User: How can a helical minibinder suit a site that mixes aromatic rings, positive charges and exposed backbone? The target is a YdhG-like domain-containing protein from a Saprospiraceae bacterium.

Target sequence: MNYELFLDGLHQNQQLLIEIINQQLLSFPEITRKMRYKIPFYDYKSWICYLNPVKPDKVEMCYFRGKQLSNVQGLLEDRGRKLVSGVMLEDPRNLPMEALLDIFAEAVILDEEVNKKKS

Starting binder: MSEEELEALNEVYVEFAKKVLRALLEKEGVSEEQIIMLIEVHENSIRETIYGYSENALEQILRLAEEIVREYLEEKREQ

Backbone model:
């Protein structure tokens, strides 16, 4: 499933949320998007995060190493998961974008550190 | 069946689907960390599949789990 077809199947609020986040993340030239398991994943050296639609109209921005992130912004919730933590995105007109991008930057730094140790 | 009873049954199927996915990934030698990650990535998709199929849920569980495993192995092969 390609990204455009994925978006077409979503609630309008979800479409707006995902497009805003997608544009911000892809402004970083070393970040790539790949559709996996019918949702958009964002990669640096390995998987950083994915955007998961939550019915009826929300999107969770999920981080694979979320439990290893500082959570100084207080936005990440694990919701009983062992590895993943995410931020529930609800209103495209009221996103805490600076905080969201700070979390993303921390995740990229962690990904680089983890992949240096593997090499 | 009441709405509450149907939801409880569907949650049992969701947990069973997670066990099926785990078993298939274990058979392929996938690490525990990766298994947990794949289950957590797919929980919403699993839930939507179960809630969308009142009959044949077990067949749909197996089909979904096999598809997830196949996609993982294809991704790993491309790396």
């Amino acid at each position: 499933m390609n990204y455009e077809l994925f978006l077409d199947g979503l609630h309008q609020n979800q479409q707006l949320l995902i497009e805003i986040i997608n544009q911000q993340l892809l402004s970083f030239p070393e970040i790539t998007r790949k559709m996996r398991y019918k949702i958009p994943f964002y990669d640096y050296k390995s998987w950083i995060c994915y955007l998961n639609p939550v019915k009826p109209d929300k999107v969770e921005m999920c981080y694979f190493r979320g439990k290893q992130l500082s959570n100084v912004q207080g936005l990440l919730e694990d919701r009983g998961r062992k590895l993943v933590s995410g931020v529930m995105l609800e209103d495209p007109r009221n996103l805490p974008m600076e905080a969201l991008l700070d979390i993303f930057a921390e995740a990229v730094i962690l990904d680089e550190e983890v992949n240096k140790k593997k090499s | 069946m009441s709405e509450e009873e149907l939801e409880a049954l569907n949650e049992v199927y969701v947990e069973f689907a997670k066990k099926v996915l785990r078993a298939l990934l274990e058979k392929e030698g996938v690490s525990e960390e990766q298994i947990i990650m794949l289950i957590e990535v797919h929980e919403n998709s699993i839930r939507e599949t179960i809630y969308g199929y009142s009959e044949n849920a077990l067949e749909q569980i197996l089909r979904l789990a096999e598809e997830i495993v196949r996609e993982y192995l294809e991704e790993k092969r491309e790396q």

Model: It has to cover nonpolar surface while leaving polar groups with partners, here using its second and third helices. Every structure and binding outcome that follows comes from computation, not measurement.

User: What do Met37Leu and Ser45Gln do in the binder's second helix?

Model: They bring a large predicted gain, and this design becomes the reference. Leu37 keeps methionine's contact with target Phe64 but trades target Trp47 for Leu83. Gln45 grazes target Tyr37, where serine had no steady partner. Binder Gln34 and Ile68 also pick up packing, and binder Glu48 bonds to the backbone of target Lys55. Branched leucine may fit its nonpolar patch better, but neither change is tested alone.

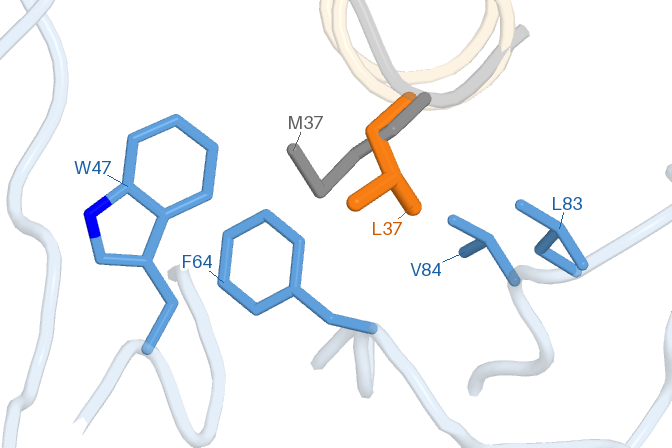
Met37Leu beside target Trp47, Phe64 and Leu83, with the old side chain gray, the new one orange and target residues blue. These views use one predicted model apiece and draw its polar contacts as dashes; the description keeps to bonds found in a majority of the models.

User: What about Glu40Ser with Glu75Asp?

Model: The predicted loss is large, and no reliable bound arrangement emerges. In the reference, Glu40 hydrogen-bonds to the target's loop backbone at Lys82, Leu83 and Val84, while Glu75, on the third helix, forms salt bridges with target Lys34 and Arg36. Shorter side chains may fail to reach these partners.

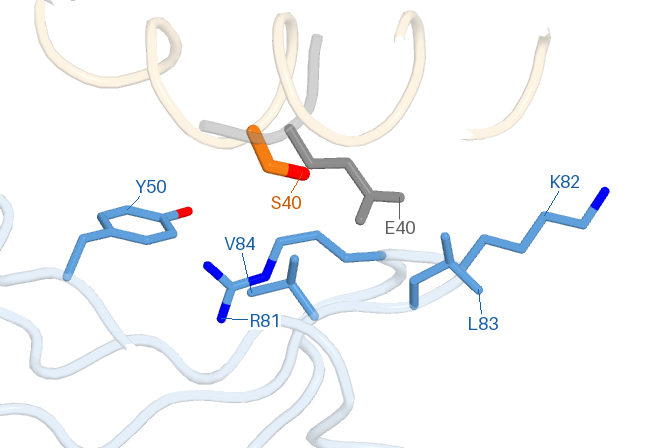
Glu40Ser at the target loop from Arg81 to Val84.

User: And Leu37Phe with His42Phe?

Model: The predicted effect is negative. Phe37 keeps target Phe64 and reaches target Phe41 and Trp47 at the expense of Leu83. Phe42 rests on target Tyr37 as histidine did. Binder Glu40 and Val41 lose some packing, so the added bulk may unsettle its neighbors.

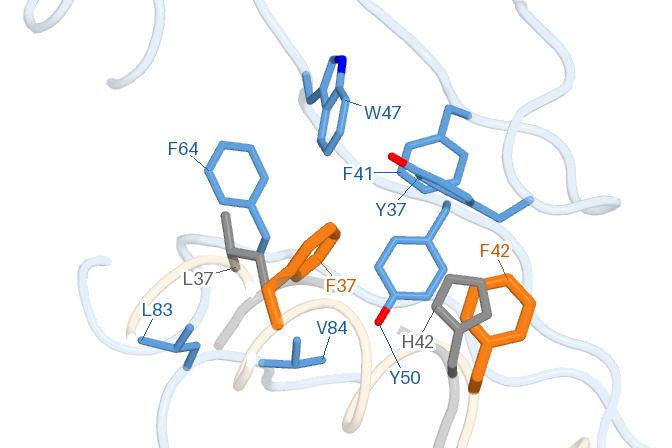
Leu37Phe and His42Phe among target Tyr37, Phe41, Trp47 and Phe64.

User: How do Gln45Tyr and Glu78Leu fare?

Model: They give a large predicted loss, leaving the binder's placement uncertain. Gln45 only brushes target Tyr37 in the reference, as Glu78 does target Lys34, so the old contacts explain little.

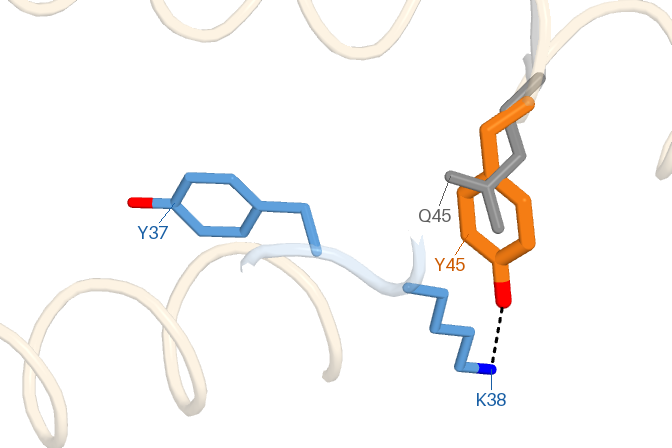
Gln45Tyr near target Tyr37 and Lys38.

User: What happens with Glu40Tyr, Val41Met and Glu48Met?

Model: The predicted effect is strongly negative, with no dependable model of the complex. The changes remove Glu40's carboxylate and Glu48's means of bonding to the backbone of target Lys55. Methionine may also crowd the spot where Val41 meets target Phe41, Tyr50 and Phe64.

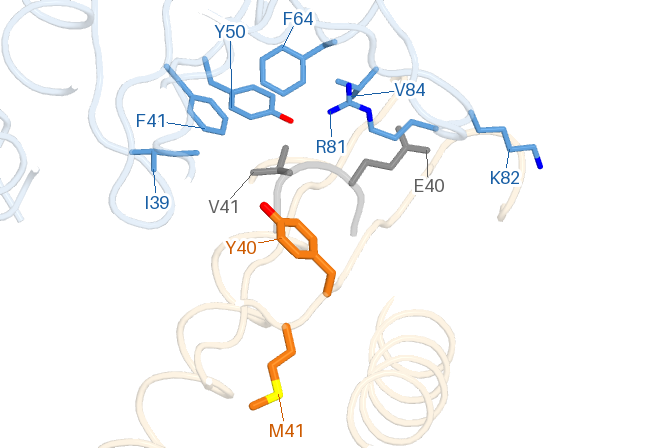
Glu40Tyr and Val41Met laid onto the reference pose, near target Phe41, Tyr50, Phe64 and Arg81.

User: And Lys19Arg, Glu40Asp and Glu48Gln?

Model: A large predicted loss follows, and the binder cannot be placed reliably. Lys19, on the first helix, has no steady target contact, which points toward the other changes. Aspartate keeps Glu40's charge but is a carbon shorter, perhaps too short to engage the target loop fully.

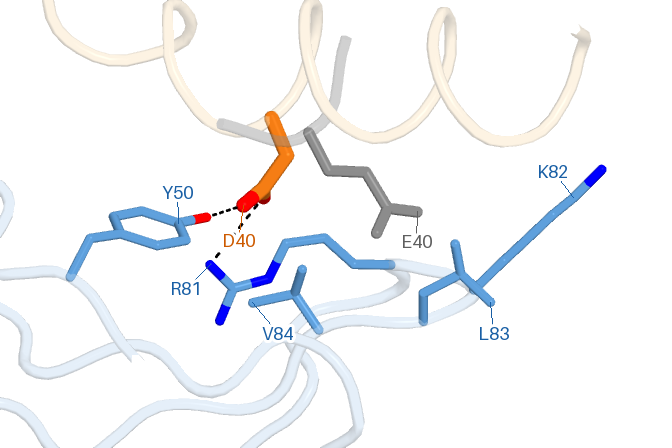
Glu40Asp beside target Lys82, Leu83 and Val84.

User: What comes of Glu40Ile, Asn44Gln and Ile68Leu?

Model: This design shows a large predicted loss and no trustworthy pose. Isoleucine's side chain cannot replace Glu40's hydrogen bonds. The other changes may disturb Asn44's bond to the backbone of target Pro53 and Ile68's fit against target Tyr37.

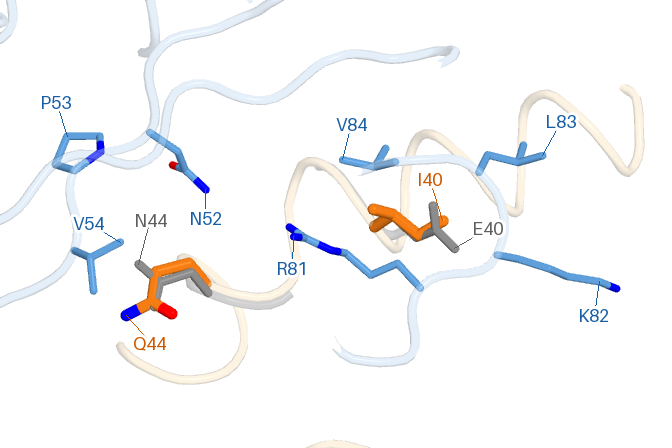
Glu40Ile and Asn44Gln overlaid on the reference pose, with target Pro53 and Arg81 to Val84.

User: How about Leu37Phe paired with Leu38Ile?

Model: The predicted effect is sharply negative, and the new contacts are uncertain. In the reference, binder Leu37 lies against target Phe64 and Leu83, and binder Leu38 against target Tyr37. Both designs containing Phe37 lose ground, suggesting a poor fit, although isoleucine's branching near the helix backbone could also contribute.

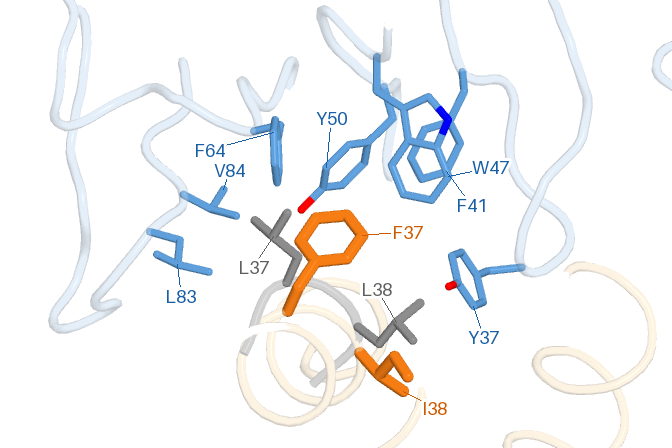
Leu37Phe and Leu38Ile with target Tyr37, Phe64 and Leu83.

User: What do Ile68Arg and Glu71Asn do on the third helix?

Model: They produce a large predicted loss. Where Ile68 leans on target Tyr37, arginine puts a positive charge near target Lys38, probably repelling it. Asn71 still touches target Tyr37 but lacks Glu71's bond to that residue's backbone and its contact with target Arg36. A new backbone bond from binder Gln45 to target Tyr37 does not compensate.

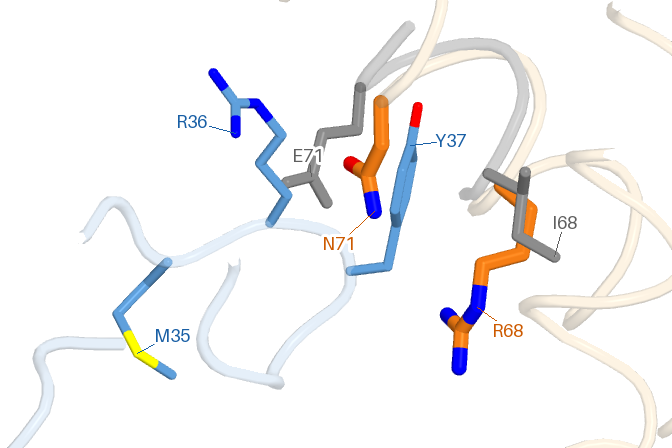
Ile68Arg and Glu71Asn near target Met35, Arg36 and Tyr37.

User: And Glu40Gln, Glu48Leu and Tyr72Met?

Model: The predicted loss is again large, without a settled pose. Glutamine matches Glu40's length but lacks its charge, which may matter beside a positive loop. However, Leu48 also gives up hydrogen bonding to target Lys55, so the cause is unresolved. Tyr72 only skims target Tyr37 in the reference.

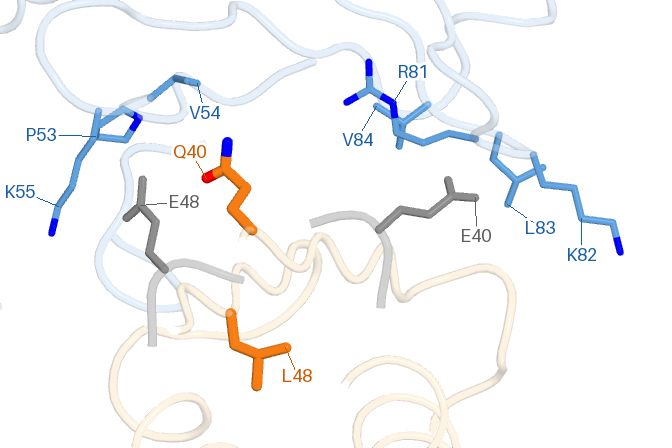
Glu40Gln and Glu48Leu superimposed on the reference pose, beside target Lys55 and Arg81 to Val84.

User: Where do Leu38Met and Glu75Lys lead?

Model: To a large predicted loss. Met38 retains contact with target Tyr37 and adds Trp47, but Lys75 forfeits the salt bridges to target Lys34 and Arg36 and makes only glancing contacts. Binder Val41 and Ile68 lose packing too. Charge reversal beside a positive patch is the likeliest explanation.

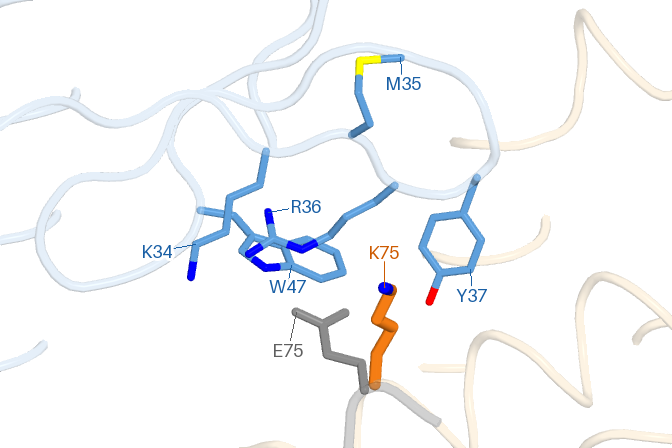
Glu75Lys with target Lys34, Arg36 and Trp47.

User: What about Phe16Tyr and His42Ser?

Model: Predicted binding is essentially unchanged, so the reference stays. Neither residue at binder position 16 steadily touches the target. Ser42 largely surrenders histidine's contact with target Tyr37, while binder Val41 and Gln45 settle against that residue and some other contacts lapse. Histidine therefore seems dispensable.

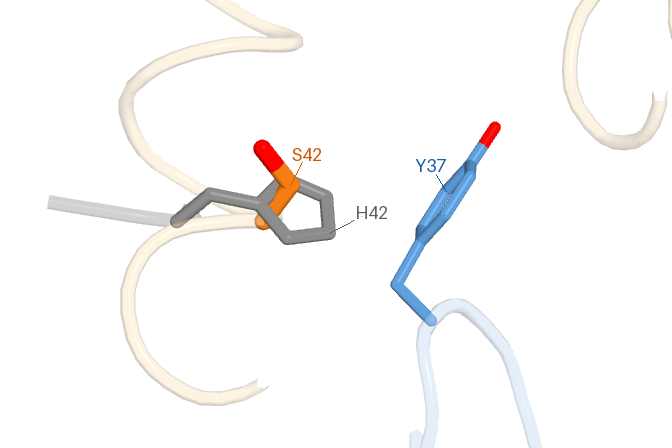
His42Ser next to target Tyr37.

User: How does Ile36Met with Glu71Asn compare?

Model: Its predicted effect is strongly negative, with no credible placement. In the reference, Ile36 covers target Lys82 and Leu83, and Glu71 bonds to the backbone of target Tyr37. Both designs with Asn71 do poorly, hinting that this bond matters, though neither isolates it.

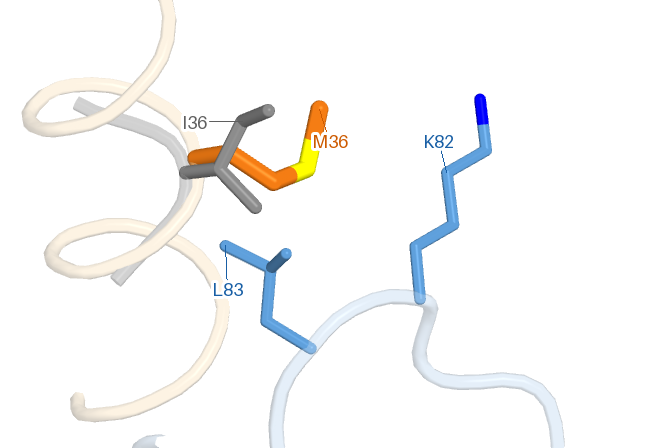
Ile36Met beside target Lys82 and Leu83.

User: And Glu71Tyr with Glu75Arg?

Model: There is a large predicted loss, and the pose is unresolved. Both glutamates lie against target Arg36 in the reference. Removing their negative charges and adding a positive one plausibly turns attraction into repulsion.

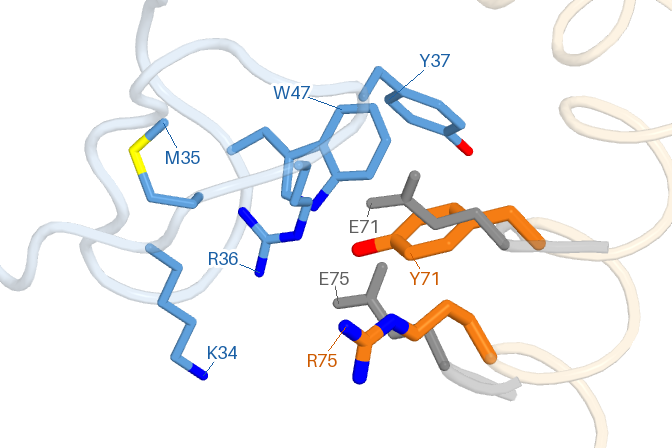
Glu71Tyr and Glu75Arg near target Lys34, Arg36 and Tyr37.

User: What happens with His42Val, Gln45Val and Ile68Trp?

Model: The predicted effect is positive, making this the new reference. Val42 preserves the contact with target Tyr37. Val45 sits against target Lys38 and Ile39, where glutamine merely grazed Tyr37, and Trp68 extends isoleucine's coverage of target Tyr37 to Lys38. Binder Asn44 gains contact with target Asn52, although binder Glu67 loses a salt bridge to target Lys38. Broader nonpolar packing may outweigh that cost, but the credit belongs to the changes jointly.

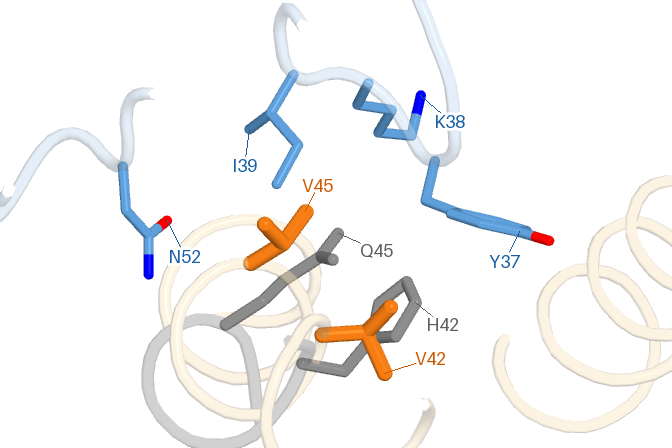
His42Val and Gln45Val with target Tyr37, Lys38, Ile39 and Asn52.

User: What do Glu40Asp, Glu48Gln and Gln79Leu do to that reference?

Model: They cause a large predicted loss. Asp40 still bonds to the backbone of target Lys82 and Leu83, but only touches Val84 without bonding. Gln48 stays against target Lys55 and adds a bond to the backbone of Pro53, while binder position 79 remains without a steady partner. Aspartate's shorter reach is a plausible cause, but Glu48Gln accompanies it both times, so that lost charge may also count.

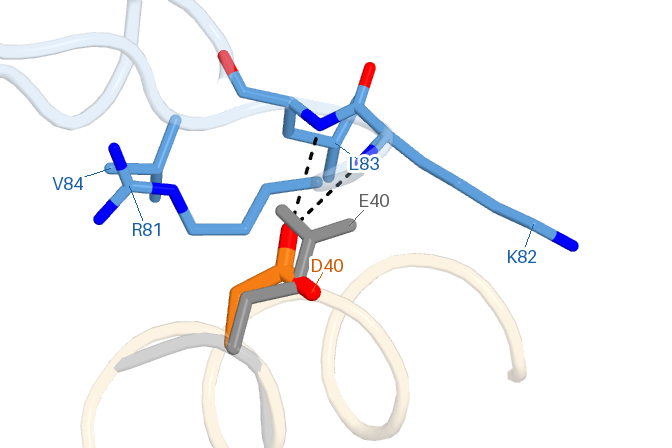
Glu40Asp against target Arg81, Lys82, Leu83 and Val84.

User: Which design is best overall?

Model: The one carrying Met37Leu, His42Val, Ser45Val and Ile68Trp relative to the start. Its predicted gain is large, and its interface is modelled with confidence.

Final binder: MSEEELEALNEVYVEFAKKVLRALLEKEGVSEEQIILLIEVVENVIRETIYGYSENALEQILRLAEEWVREYLEEKREQ

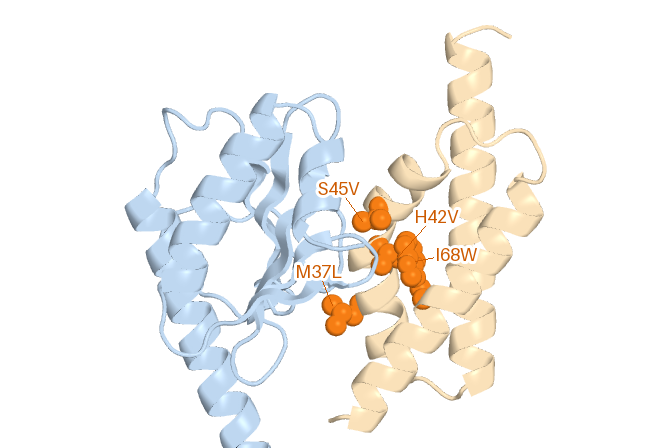
The final complex, with the target pale blue, the binder pale orange and side chains that differ from the start as orange spheres.

User: So what does this target want from a binder?

Model: The predictions favor nonpolar packing flanked by glutamates, though individual roles are inferred from combined changes. On the binder, Glu40 reaches the backbone of target Lys82 to Val84, Glu71 bonds to the backbone of target Tyr37, and Glu75 pairs with target Arg36. Binder Asn44 and Glu48 supply polar partners near target Pro53 and Lys55.

For packing, they favor aliphatic side chains on the binder's second helix: Ile36 and Leu37 by target Leu83, Val41 among the target's aromatic rings, and Leu38, Val42 and Val45 along target Tyr37 to Ile39. Binder position 68 accommodates a broad tryptophan, and position 42 tolerates small residues.

They disfavor shortening or neutralizing the interface glutamates, especially Glu40, placing bulky rings at binder positions 37 or 45, and putting positive charge at binder positions 68 or 75, opposite the target's lysines and arginine.